# Side-chain replacements in a minibinder for a SnoaL-like protein

The target is a SnoaL-like protein from Geodermatophilus tzadiensis, or possibly one domain of it. Its site is a face of β-strands with adjoining loop residues, which a 73-residue minibinder meets with its second and third helices.

Target sequence: MVDAFNDGRVDELVADTTADYRYSDPFLGAVDGAAAHEALMRQVLERFPDRRMELLECWVAEGVEVARYRWTGTPADGGAPVEVLFVAVLEFEDGHLRRWANHRS

Starting binder sequence: KSFADQVEELEEEVDDEDWEEELKDALNKFLKSVRKKAEKAAKSKGDDAPAKRAKVRKLIKFMKRVIKEIKGQ

Predicted complex (target, then binder):
């Protein structure tokens, strides 16, 4: 997941999702479906070509993954570098990703 | 303070937050698993009992940090 994002392989982030998959983020908003999430991530890659996502800590239990990560990037349009700490809550249904919700600290 | 008490405090803190129900439901589902592990670790008497307890302490510390980070603290 982290490696796929950092390498720009955004199709792999949503390769195995449920039909009712939903993504939400405090900066990007919410989108329904894997295709919409992939399109959103390609816009992020274009806006922040040097983006990095670093996994700080992650635990999985009962089909729920809770992860802390650091996100960094510099806007391609010349803005200042940004750093954001997120908590990601991922929910799985029978091993398939159903929901991915980012929450900022 | 026992593991059970610490997990109960985390469950109460999540329930008391003004967060979306989907987030509370997911965190409570995760904490239910933490509670089960905490109960088993507290009763464990085998050679792996210290490791089980250490893992539960890590999970509780992690959840405290998660809650603080979502709150913006």
């Amino acid at each position: 997941m982290v490696d796929a994002f950092n390498d720009g392989r955004v199709d792999e982030l949503v390769a195995d999702t449920t039909a009712d998959y939903r993504y939400s983020d405090p900066f990007l908003g919410a989108v329904d479906g894997a295709a919409a999430h992939e399109a959103l991530m390609r816009q992020v890659l274009e806006r922040f070509p040097d983006r990095r996502m670093e996994l700080l800590e992650c635990w999985v239990a009962e089909g729920v993954e809770v992860a802390r990560y650091r996100w960094t990037g510099t806007p391609a349009d010349g803005g200042a570098p940004v750093e954001v700490l997120f908590v990601a809550v991922l929910e799985f249904e029978d091993g398939h990703l159903r929901r991915w919700a980012n929450h900022r600290s | 303070k026992s593991f059970a008490d610490q997990v109960e405090e985390l469950e109460e803190e999540v329930d008391d937050e003004d967060w979306e129900e989907e987030l509370k439901d997911a965190l409570n589902k995760f904490l239910k698993s933490v509670r089960k592990k905490a109960e088993k670790a507290a009763k464990s008497k085998g050679d792996d009992a210290p490791a089980k307890r250490a893992k539960v302490r890590k999970l509780i510390k992690f959840m405290k940090r998660v809650i603080k980070e979502i709150k913006g603290q």

Every structure and outcome here comes from computation, with no affinity measured. Replacements are always in the binder, and each design is compared with the running best, initially the starting sequence.

## The two helices across the strands

Binder E22 pairs with target R99, L23 touches target H103, and L59 and F62 lie against target W59. Do E22K, L23T, L59V and F62K weaken the hold? Yes, the predicted hold is greatly reduced. No reliable binding arrangement emerges, perhaps partly because a charged lysine suits the nonpolar patch under F62 poorly.

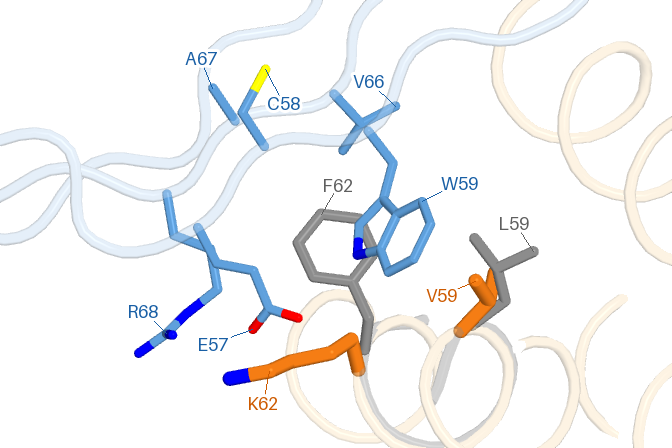
F62K and L59V, overlaid on the earlier pose near target E57, W59, V66 and R68, with old side chains gray, new ones orange and target residues blue. Each close-up shows one of several predicted models, with close polar atoms joined by dashes; the description keeps to bonds found in a majority of the models.

Binder L23 rests on target H103, while F62 spans target E57, W59, V66 and R68. Is L23I with F62L a downgrade? Yes, a large predicted downgrade, with no dependable placement. Both replacements remain hydrophobic, so shape probably matters at one or both positions.

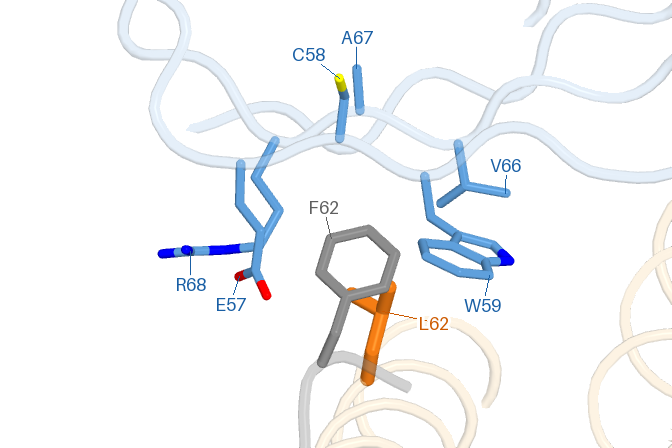
F62L beside target E57, W59, V66 and R68.

On helix 2, A26 touches target E91, L27 grazes target V66 and V89, and F30 covers target W59, V60, A61, V64 and V66. Helix 3's L59 meets target W59. What do A26R, L27K, F30I and L59P do to binding? Predicted binding falls sharply. The model cannot settle the complex, and the lost ring or a helix-disrupting proline could be responsible.

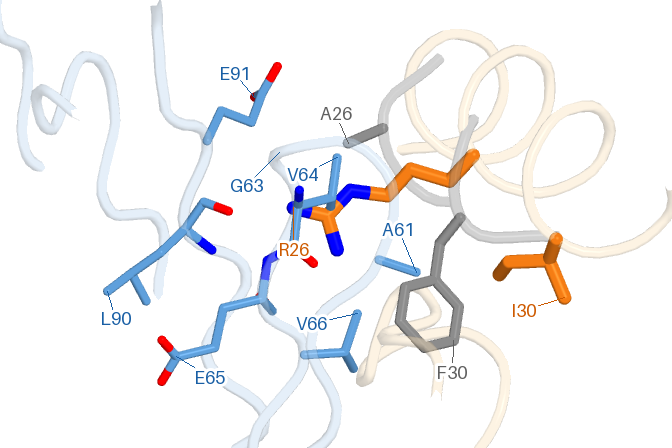
F30I and A26R, overlaid on the earlier pose near target A61, V64, V66 and E91.

Binder L23 meets target H103, K29 and S33 meet target E62, and binder V66 meets target V66 and R68. Could L23A, K29R, S33L and V66L cost some grip? Yes, the modelled grip loosens greatly. With no trustworthy arrangement to inspect, the cause stays open.

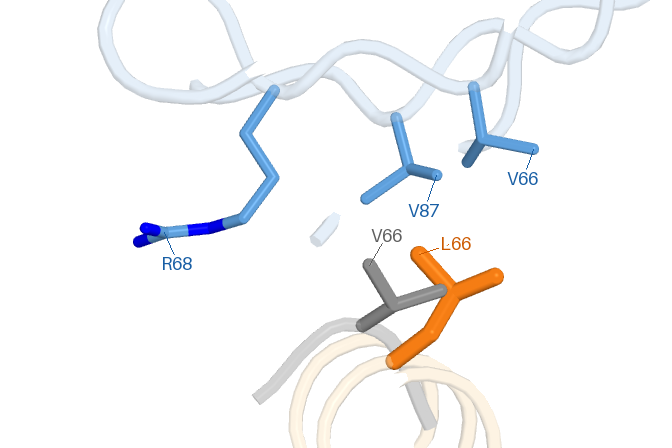
Binder V66L beside target V66, R68 and V87.

Binder R65 forms a salt bridge with target E57 and lies against target R68, while L27 skims target V66 and V89. Do L27I and R65D reduce the hold? Yes, the predicted hold is reduced. D65 loses the bridge and only brushes R68, and binder E69 loses its backbone hydrogen bond to target S105. An acid near E57 may be unfavorable, though L27I could contribute.

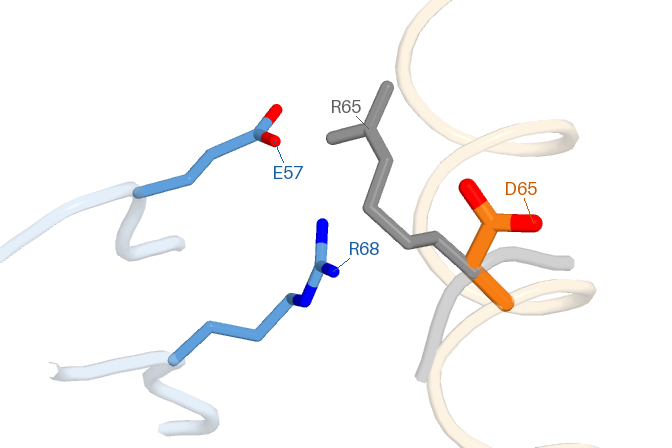
R65D beside target E57 and R68.

## Around target W59 and the neighboring valines

Binder K55, L59 and F62 all touch target W59, and A26 touches target E91. Should A26M, K55I, L59Y and F62L count as a downgrade? Yes, a large one in the prediction. M26 reaches target V89 and R99, and Y59 hydrogen-bonds to the backbone of target V60, but I55 loses contact and L62 keeps only W59. The additions apparently cannot make up for the lost coverage.

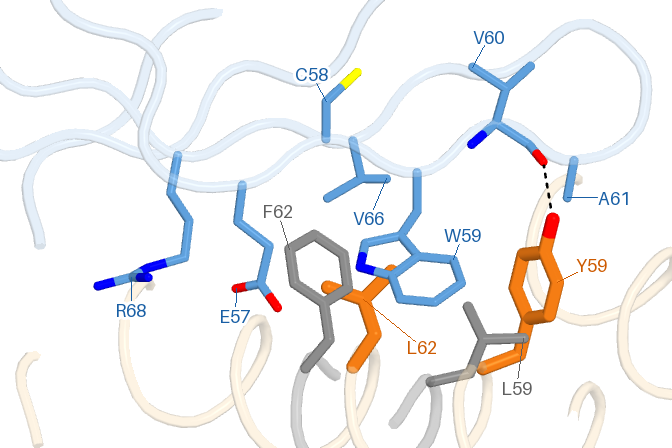
F62L and L59Y beside target E57, W59, V60, V66 and R68.

Binder E20 has no lasting contact, A26 touches target E91, F30 covers the target strand around A61, and I70 meets target V87 and H103. How do E20Q, A26P, F30N and I70L affect binding? Predicted binding is reduced. N30 hydrogen-bonds to the backbone of target A61 and V64 but covers less surface, and L70 loses H103. Thinner packing may be to blame, as may a proline within helix 2.

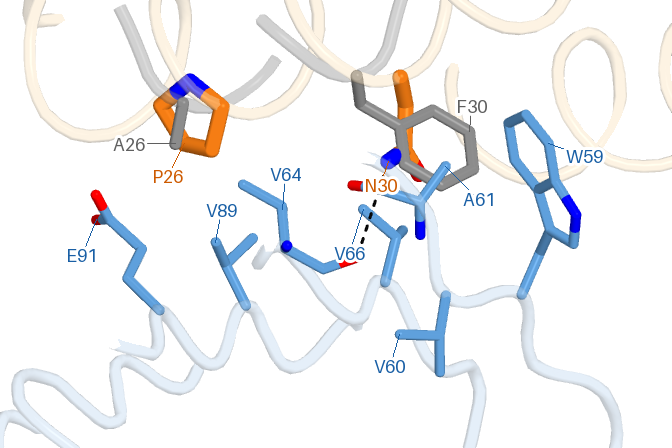
F30N and A26P beside target W59, A61, V64, V89 and E91.

Binder V66 rests on target V66 and R68, and I70 on target V87 and H103. Could V66I and I70L loosen the grip? No, the predicted grip stays about as before, and the running best stands. I66 also reaches V87, while L70 keeps both partners, suggesting room for similar aliphatic side chains.

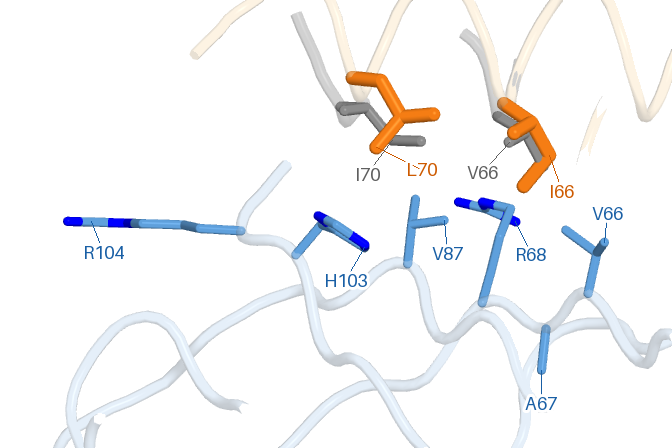
Binder V66I and I70L beside target V66, R68, V87 and H103.

Binder F30 covers the patch around target V64, S33 touches target E62, E69 pairs with target R68, and I70 meets target V87 and H103. Do F30G, S33N, E69S and I70Q weaken the hold? Yes, the predicted hold drops steeply, leaving no credible placement. Removing a ring, a charge and a hydrophobic side chain together probably strips away too much.

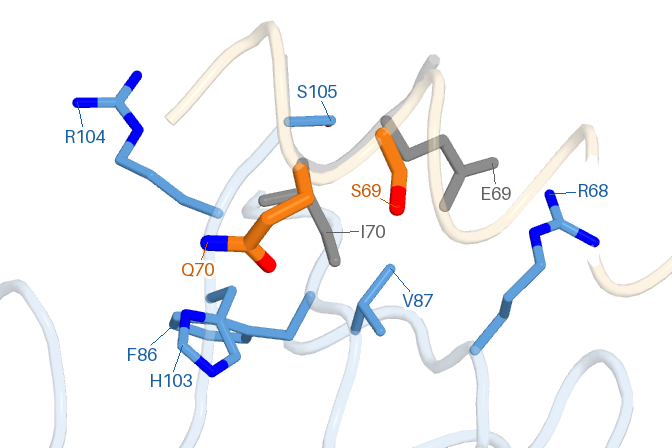
E69S and I70Q, overlaid on the earlier pose near target R68, V87, H103 and S105.

Binder L59 lies on target W59, while K52 has no stable target partner. Is K52M with L59I a downgrade? No, it is a predicted upgrade and becomes the running best. I59 still meets W59 and M52 stays off the target, but binder M63 now touches target V66 and Q73 reaches target H103. Helix 3 may sit differently, though neither replacement can be credited alone.

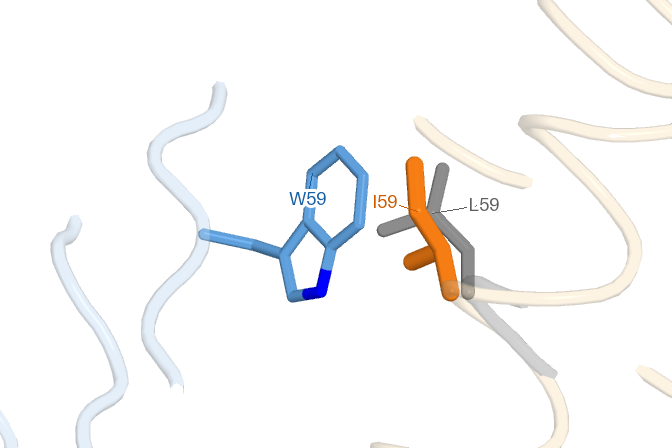
L59I beside target W59.

## Target E62, R68 and the surrounding surface

Binder S33 touches target E62, and E69 now lies on target R68, V87 and S105, with a salt bridge to R68. K32 and E39 have no lasting contacts. What follows from K32R, S33G, E39K and E69D? Predicted binding is enhanced, and this becomes the running best, carrying K52M and L59I with it. D69 keeps the bridge and hydrogen-bonds to S105, G33 hardly meets the target, and binder K36 gains a salt bridge with E62. That new pairing may help, but no single replacement is isolated.

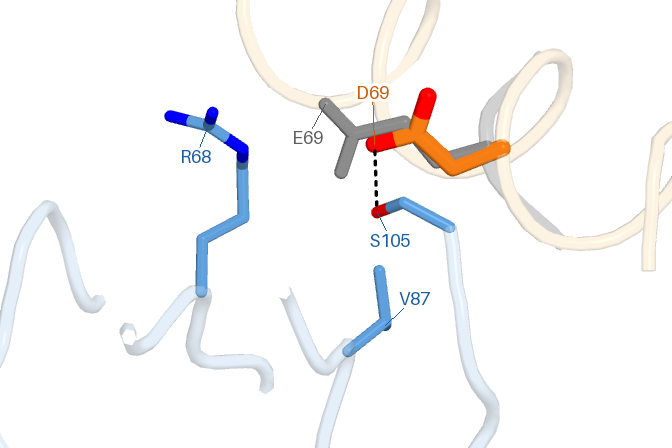
E69D beside target R68, V87 and S105.

Binder F30 still covers target W59, V60, A61, V64 and V66, while R65 lies against target R68. Could F30V and R65L cost some grip? Yes, the modelled grip loosens. L65 still touches R68, but V30 loses V60 and A61, and binder K55 leaves target W59. Valine is probably too small to stand in for the ring, although R65L may share the cost.

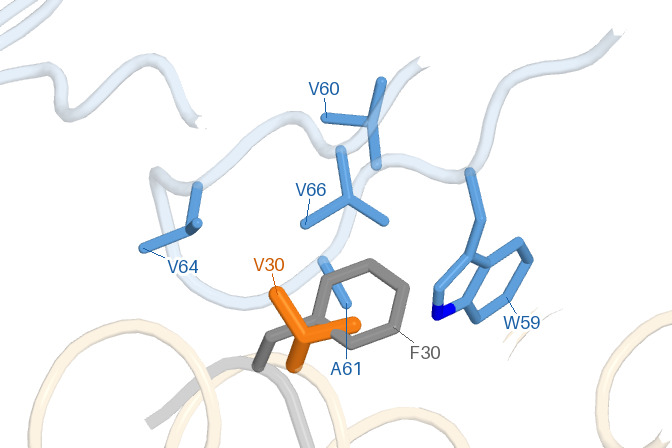
F30V beside target W59, V60, A61, V64 and V66.

Binder F3 has no stable target contact, K55 touches target W59, D69 engages target R68 and S105, and I70 meets target V87 and H103. Do F3L, K55T, D69E and I70L reduce the hold? No, the predicted hold is essentially unaffected, and the running best stays. Binder Q73 loses target R104, but the replaced residues keep their partners, which may explain the tolerance.

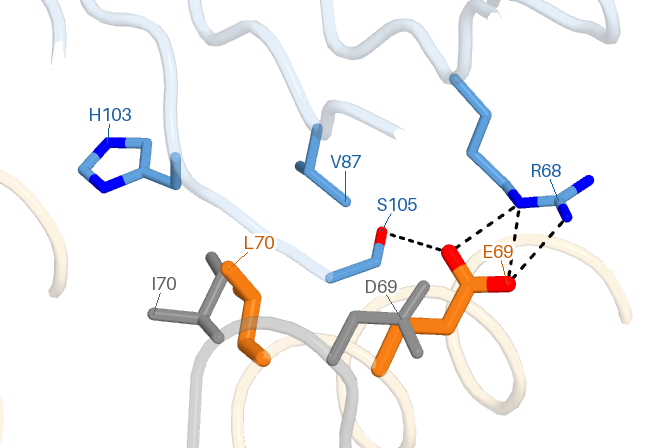
D69E and I70L beside target R68, V87, H103 and S105.

## From target E57 across to H103

Binder L23 touches target H103, K29 touches target E62 and V64, F62 spans target E57, W59, V66, A67 and R68, and R65 also meets R68. Are L23E, K29R, F62H and R65I a downgrade? Yes, a large predicted downgrade. E23 and R29 form salt bridges with target R99 and E91, respectively, and H62 keeps the old ring's partners, but binder D69 loses its bridge to R68. Burying more polar groups may cost more than the new bonds repay.

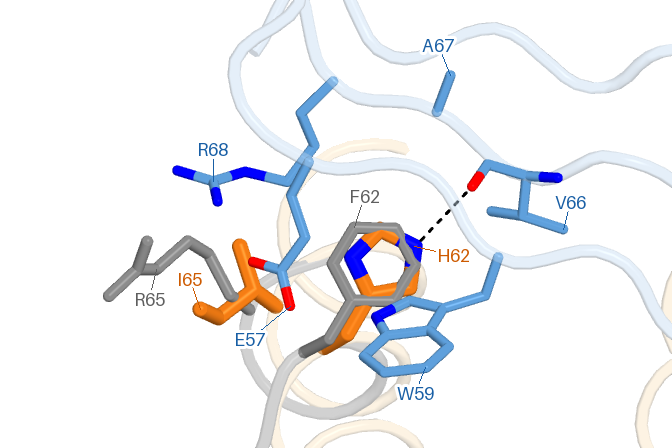
F62H and R65I beside target E57, W59, V66, A67 and R68.

Binder A26 touches target E91, F62 and R65 share target R68, and I70 meets target V87 and H103. What do A26D, F62L, R65N and I70H mean for binding? Predicted binding is greatly reduced. D26 pairs with target R99 but sits near the like-charged E91, L62 loses target A67, and H70 leaves H103. Repulsion and poorer packing may outweigh the new hydrogen bonds, including one from N65 to target E57.

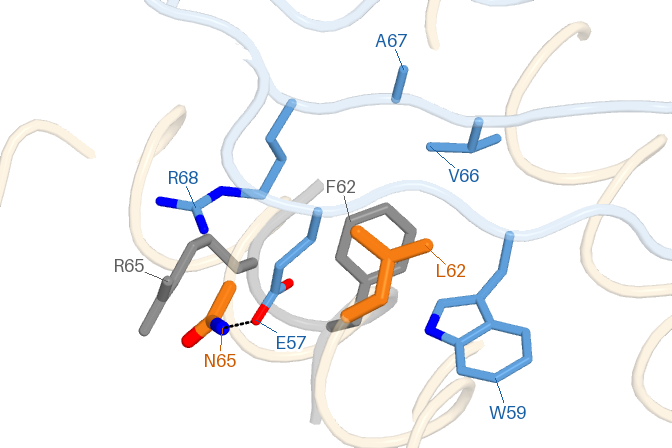
F62L and R65N beside target E57, W59, V66, A67 and R68.

Binder F62 and R65 both lie on target R68, I70 meets target V87 and H103, and Q73 touches target H103 and R104. Could F62I, R65Q, I70L and Q73E loosen the grip? Yes, the predicted grip loosens greatly. I62 keeps only target E57 and W59, Q65 loses contact, and E73 leaves R104. Since I70L and the loss of R104 were tolerated earlier, suspicion falls mainly on positions 62 and 65.

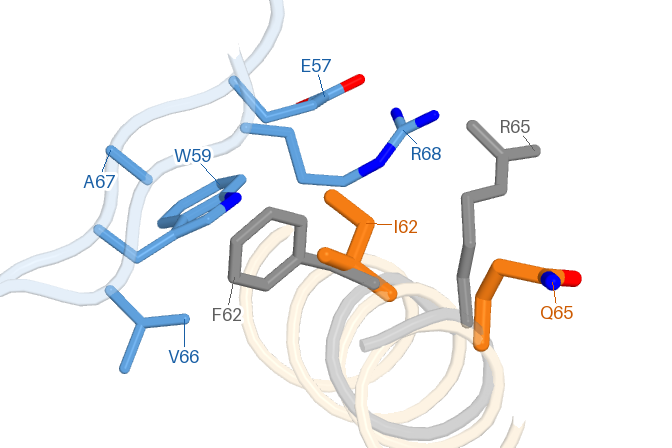
F62I and R65Q beside target E57, W59, V66, A67 and R68.

Binder E22 pairs with target R99, K55 touches target W59, D69 pairs with target R68, and Q73 meets target H103 and R104. Do E22K, K55E, D69E and Q73Y weaken the hold? No, the predicted hold is about the same, so the running best is kept. K22 gives up its salt bridge and Y73 has no lasting contact, while E55 and E69 keep W59 and R68. The lost interactions appear dispensable here.

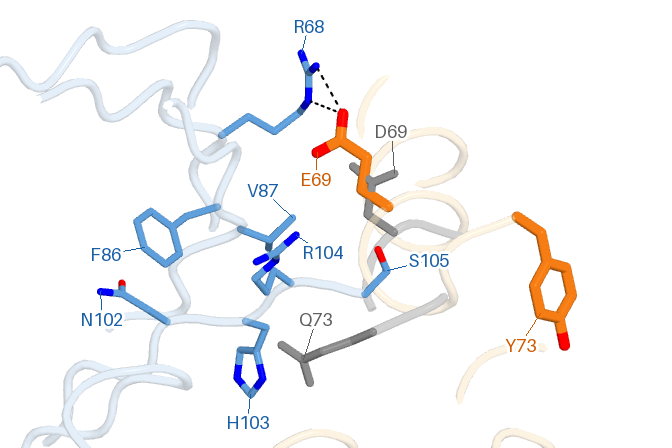
D69E and Q73Y beside target R68, H103, R104 and S105.

Binder K55 rests on target W59, and D69 engages target R68 and S105. Is K55T with D69E a downgrade? No, the prediction is essentially a lateral move, and neither is carried forward. T55 still touches W59 and E69 still pairs with R68. Either acid seems to serve, so E69D alone is unlikely to explain the earlier gain.

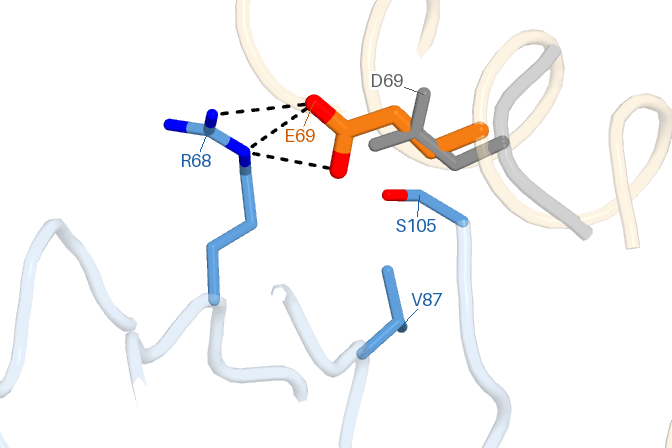
D69E beside target R68, V87 and S105.

## The whole interface

The best design overall carries K32R, S33G, E39K, K52M, L59I and E69D. Its predicted binding is far better than the start's, and its interface is modelled with confidence.

Final binder sequence: KSFADQVEELEEEVDDEDWEEELKDALNKFLRGVRKKAKKAAKSKGDDAPAMRAKVRKIIKFMKRVIKDIKGQ

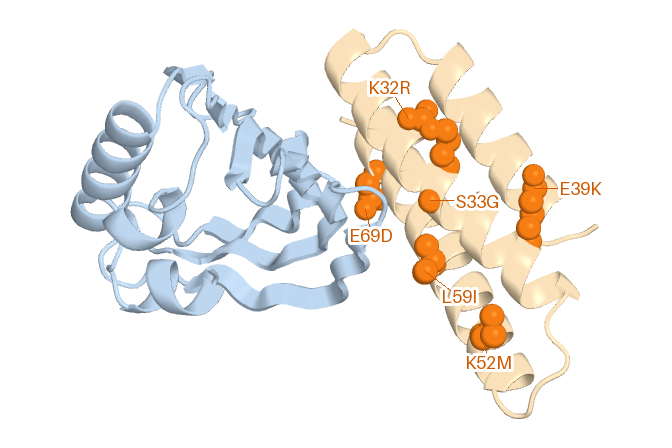
The final complex, with the target pale blue, the binder pale orange and side chains that differ from the start as orange spheres.

What does this target want? The predictions favor phenylalanine at binder positions 30 and 62, covering the surface around target W59 and V66. They also favor keeping binder L23 against target H103, a small A26 beside target E91, and R65 along target R68. Every design that alters any of these fares worse, though always with accompanying replacements, so their individual importance is inferred.

Around that core, the predictions favor aliphatic side chains: isoleucine at binder position 59, valine or isoleucine at 66, and isoleucine or leucine at 70. They favor either acid at 69 to pair with target R68, and the best design also pairs binder K36 with target E62. Binder positions 22, 55 and 73 appear more forgiving. The changes to avoid, by these predictions, are shrinking the aromatic rings, putting proline into the contacting helices, and trading nonpolar coverage for extra hydrogen bonds or salt bridges.